The target is a DUF7674 domain-containing protein from an unclassified Mesorhizobium. Its binding site spans helices and loops, where arginine-rich stretches accompany aromatic and polar side chains.

Target sequence: MDRQNNQLAHTLDRLPRWRALAQVMLPAEFSAASINRTERCSIFAFFAEVLSSVRRAHSVEDRDELPKIYALAEWSLWHPNKQLWNAAGVSFYEHAFDHCTDIDNVMAWIAPKTRAAVSGLWDVHLEPAALERVKRASQSVHWSHQRECDVALQTAIAALNAPVAAA

The binder is a 76-residue minibinder that meets this site with two helices.

Starting sequence: SKKDLPKEEKRKALIKFLKFMAYQLYYLGESLKDILKMAEAGEDLDDVLEDLEDFAANFKYLIEVTENFMKDYFLD

Every structure and effect here is computed rather than measured, with outcomes drawn from comparing predicted interfaces. Each variant makes one or more swaps in the incumbent, the best binder so far, and is judged against it.

## Variant 1: S31L/E64D

Binder S31, on helix 1, rests against target Q83 and hydrogen-bonds to it, while E64, on helix 2, has no stable partner. Our model estimates that S31L/E64D leaves binding about unchanged. Leucine lacks serine's hydroxyl, but the complex is too uncertain to show what replaces that bond. The start remains the incumbent.

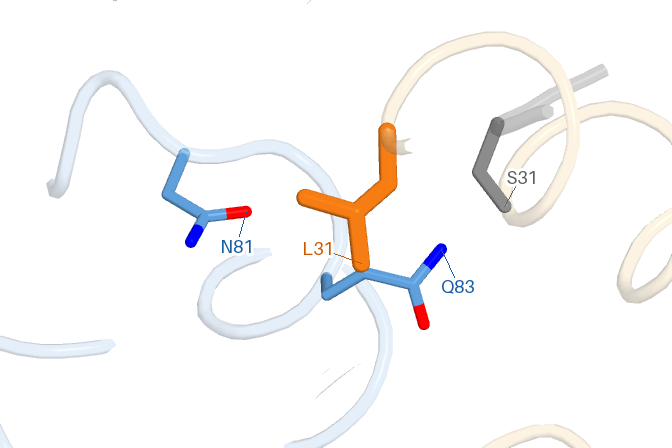
S31L beside target N81 and Q83, with the old side chain gray, the new one orange and target residues blue. In every panel, a dashed line is a polar contact in that particular model; the text follows the consensus of the predictions, so the two can differ.

## Variant 2: D47Y

Binder D47, on helix 2, forms salt bridges with target R14 and R17. Introduced into the incumbent, D47Y produces essentially no net change in predicted binding. The tyrosine cannot be placed reliably, though the tie suggests that the negative charge is dispensable here. The swap is dropped.

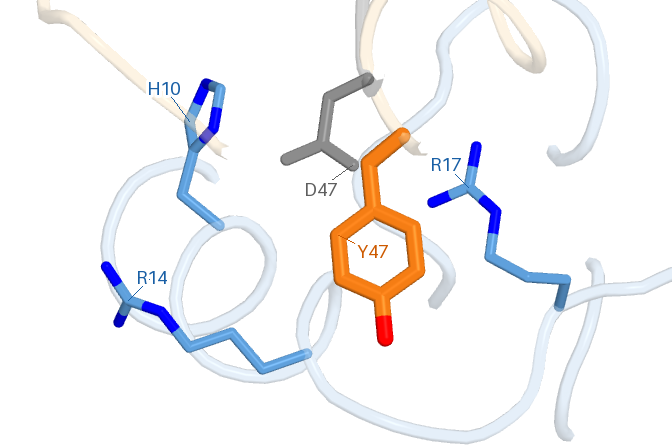
D47Y with target H10, R14 and R17.

## Variant 3: N58H

Binder N58, on helix 2, lies against target F44 and hydrogen-bonds to target Q83 and the backbone of I43. The N58H variant is predicted to engage the target about as strongly as the incumbent, which stays. Histidine can also donate and accept hydrogen bonds, but no dependable geometry shows whether it does so.

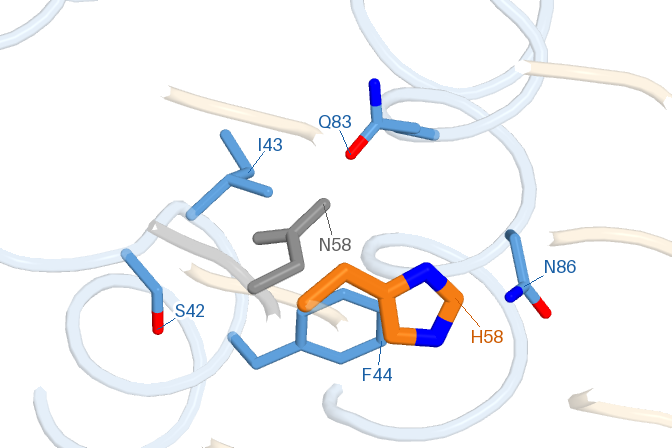
N58H among target S42, I43, F44, Q83 and N86.

## Variant 4: D47P/E50S

On binder helix 2, D47 pairs with target R14 and R17, and E50 lies along that same R17 in a salt bridge. Per the model, D47P/E50S probably leaves recognition of the target much as it was. The arrangement is unresolved, so why losing both acids costs so little is unexplained. Neither swap is kept.

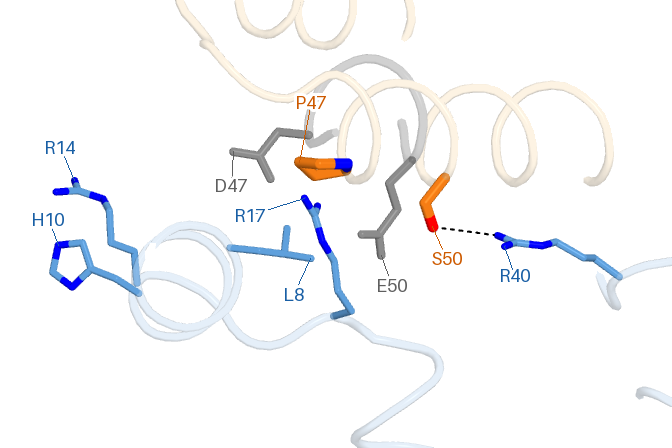
D47P and E50S with target residues including R14, R17 and R40.

## Variant 5: D47L

Leucine replaces binder D47, the partner of target R14 and R17. After D47L, the predicted affinity is about the same. L47 only grazes target R17 and cannot form salt bridges, which suggests that those of D47 add little. The incumbent is unchanged.

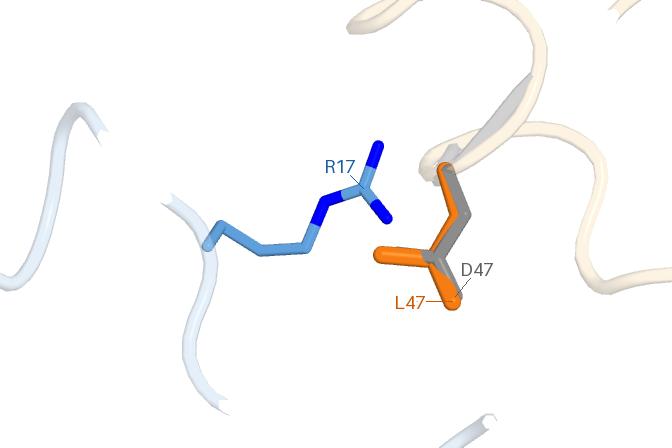
D47L near target R17, with the old binder laid onto the new pose.

## Variant 6: D34L/F55Y

Binder D34, on helix 1, leans on target K82 and pairs with its charge, while F55, on helix 2, only brushes target Q83. Our model estimates that D34L/F55Y makes little difference to binding. Leucine gives up a charge and tyrosine adds a hydroxyl, but their placement is too doubtful to interpret. Both are set aside.

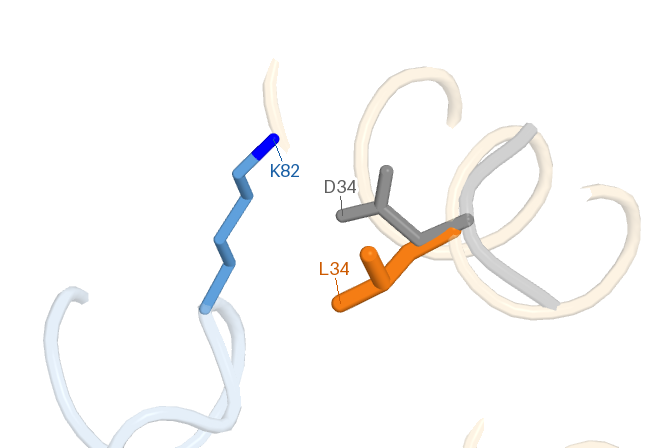
D34L near target K82, with the variant laid onto the earlier design's pose.

## Variant 7: F55I

Binder F55, in marginal contact with target Q83, becomes a smaller, branched isoleucine. Introduced into the incumbent, F55I produces no appreciable change in computed binding. I55 has no lasting target contact. Binder Y27 gains a backbone hydrogen bond to target Q83 and binder L28 settles against that glutamine, while binder S31 loses its packing there and binder D34 its salt bridge to target K82. These changes may cancel, and the swap is not kept.

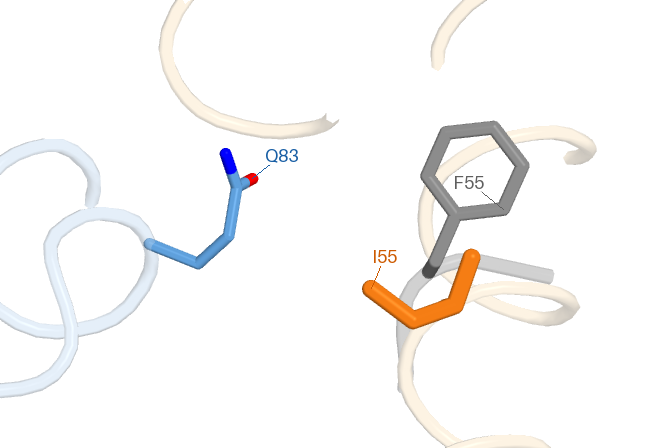
F55I beside target Q83.

## Variant 8: Y27H

Binder Y27, on helix 1, sits against target W85 and N86. The Y27H variant is expected to engage the target about as well as the incumbent. The model does not settle on a pose, so whether the smaller ring preserves this packing is unknown. The start is retained.

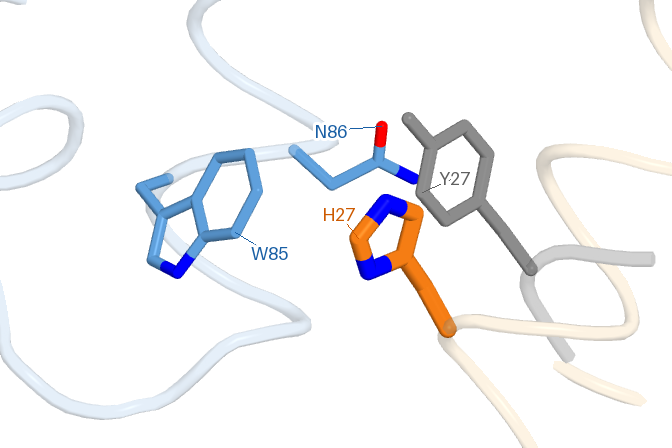
Y27H with target W85 and N86.

## Variant 9: Y27S

Serine removes the ring that binder Y27 sets against target W85 and N86. Per the model, Y27S probably leaves recognition about level. The binder shifts, and its S27 hydrogen-bonds to target Q83, perhaps compensating for the lost packing. The swap is not carried forward.

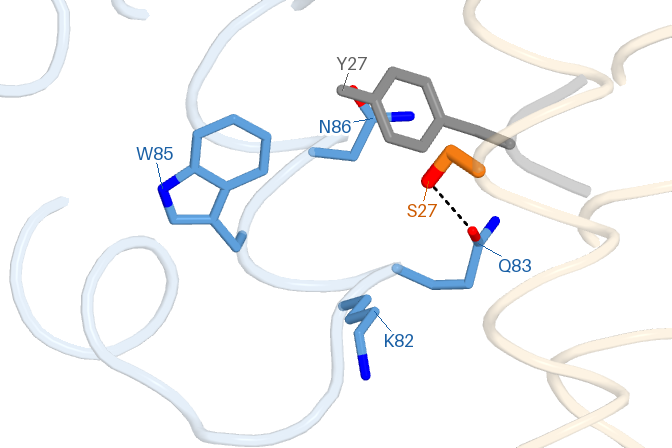
Y27S with target K82, Q83, W85 and N86.

## Variant 10: D46Y

Binder D46, on helix 2, makes no consistent contact with the target. After D46Y, the modelled affinity is roughly the same. Y46 also finds no partner, but the pose moves: binder M38 meets target L12, and binder E43 meets target A9 while nearing the like charge of target D13. Repulsion may offset the added packing. The incumbent stays.

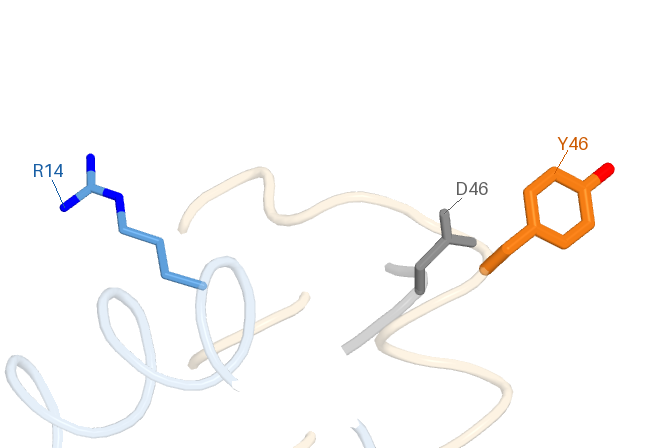
D46Y with target R14.

## Variant 11: D47P/D51E

On binder helix 2, D47 bridges to target R14 and R17, while D51 just reaches target N81 and Q83. Our model estimates that D47P/D51E hardly alters binding. Proline restricts the backbone and glutamate extends the acid's reach, but there is no trustworthy pose in which to judge either. Neither is adopted.

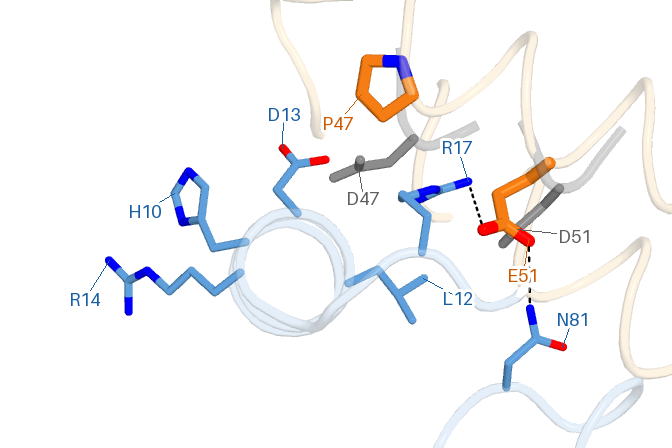
D47P and D51E with target residues including R14, R17 and N81.

## Variant 12: A57N/L62H

On binder helix 2, A57 touches target S42, and L62 has no regular target partner. Introduced into the incumbent, A57N/L62H produces a large gain in predicted binding. N57 keeps the contact with target S42 and hydrogen-bonds to the backbone of target R40. H62 packs against target F44, and binder Y27 gains a backbone hydrogen bond to target Q83.

An amide can bond to a loop's exposed backbone as a methyl group cannot, and a histidine ring suits an aromatic neighbour. Either or both may explain the gain, since neither swap is tested alone. This variant becomes the incumbent.

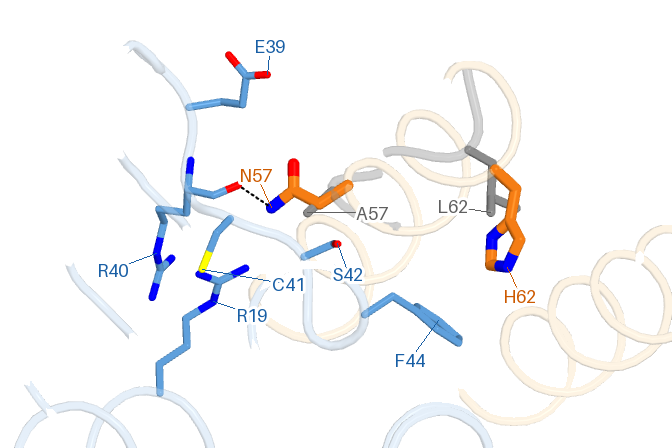
A57N and L62H with target residues including R40, S42 and F44.

## Variant 13: E53Q

Binder E53, on helix 2, forms a salt bridge with target R40. The E53Q variant is predicted to engage the target less strongly than the incumbent. Q53 scarcely reaches that arginine, although binder D34 gains contact with target K82, and binder D47 with target R17. Glutamine is nearly the size of glutamate, so the missing charge is the likely cause. E53 stays.

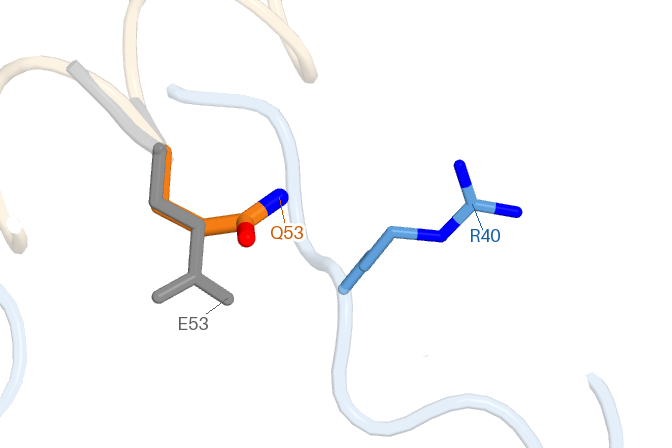
E53Q beside target R40.

## Variant 14: K60R

Binder K60, on helix 2, makes a salt bridge with target E39. Per the model, K60R probably enhances recognition of the target. R60 keeps the bridge and also packs against that glutamate, plausibly because its broad guanidinium group offers more surface than lysine's amine. Elsewhere, binder Y27 gains packing on target N86, binder N58 loses its hydrogen bond to target Q83, and binder E64 approaches the like-charged target E39. K60R joins the incumbent.

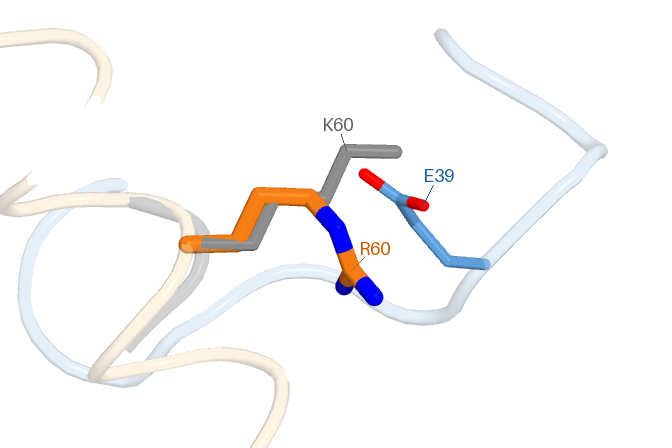
K60R beside target E39.

## Variant 15: E53Y/Y61M

On binder helix 2, E53 pairs with target R40, and Y61 covers target F44 and A45. After E53Y/Y61M, the predicted affinity is much lower. Y53 lies against target R40 and bonds to its backbone but offers no charge, and M61 reaches only target F44.

The pose shifts, giving backbone hydrogen bonds from binder D47 to target R17 and from binder D51 and F55 to target Q83. Meanwhile binder N57 loses its bond to target R40, and binder Y27 its hold on target Q83 and N86. The lost charge, the lost ring or both may be responsible. The incumbent stands.

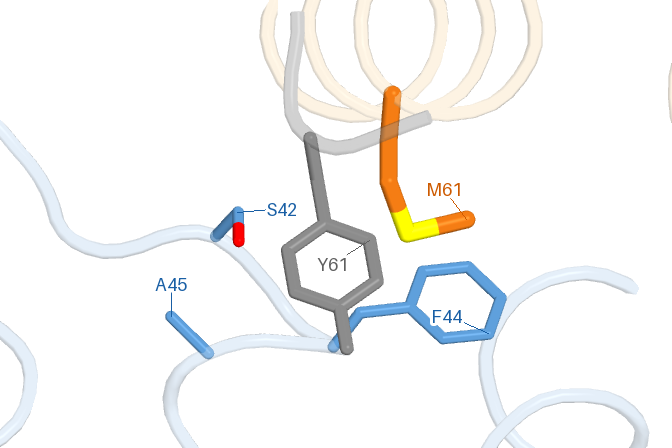
Y61M with target S42, F44 and A45.

## Variant 16: Y27L

Binder Y27 now rests on target W85 and N86 and makes a backbone hydrogen bond to target Q83. Our model estimates that Y27L boosts binding. L27 makes the same contacts, so they do not explain the gain. A compact, nonpolar side chain may simply fit better; the polar histidine and serine brought no gain, though on an earlier incumbent. Y27L is kept.

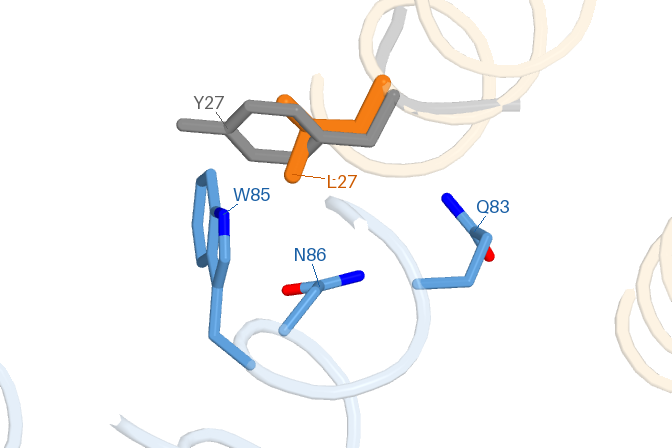
Y27L with target Q83, W85 and N86.

## What this target wants

The best design overall is Y27L/A57N/K60R/L62H. It is predicted to bind far better than the start, and its interface is modelled with confidence.

Final sequence: SKKDLPKEEKRKALIKFLKFMAYQLYLLGESLKDILKMAEAGEDLDDVLEDLEDFANNFRYHIEVTENFMKDYFLD

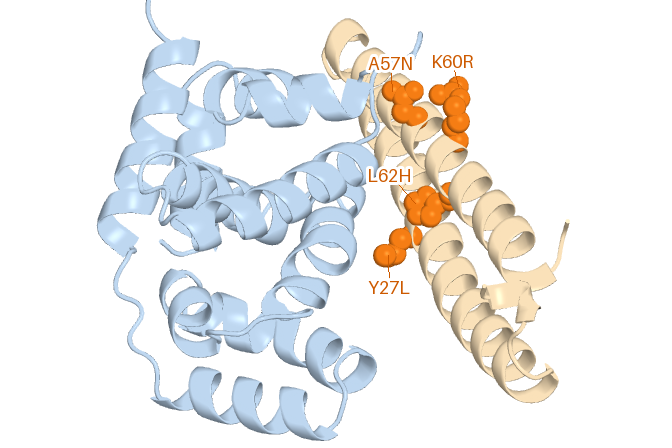
The final complex, with the target pale blue, the binder pale orange and side chains that differ from the start as orange spheres.

On binder helix 2, the predictions favor side chains that complement the target loop from E39 to S42: an acid at 53 for target R40, and arginine at 60 against target E39. They also favor asparagine at 57, bonded to that loop's backbone, together with histidine at 62, which joins binder N58 and Y61 around target F44. Binder E50 and D51 pair with target R17, and binder D54 with target W18 and R19, though their individual worth is untested.

On helix 1, the predictions favor leucine at 27 against target W85 and N86. Around it, binder F20 meets target V90, binder Q24 bonds to target N86, and binder D34 pairs with target K82.

They argue against neutralizing binder position 53, and strongly against tyrosine there combined with methionine at 61. Swaps at binder positions 46, 47 and 55 offer no predicted gain in the starting design, but many of those poses are uncertain, so a tie is weak evidence that a position is free to change.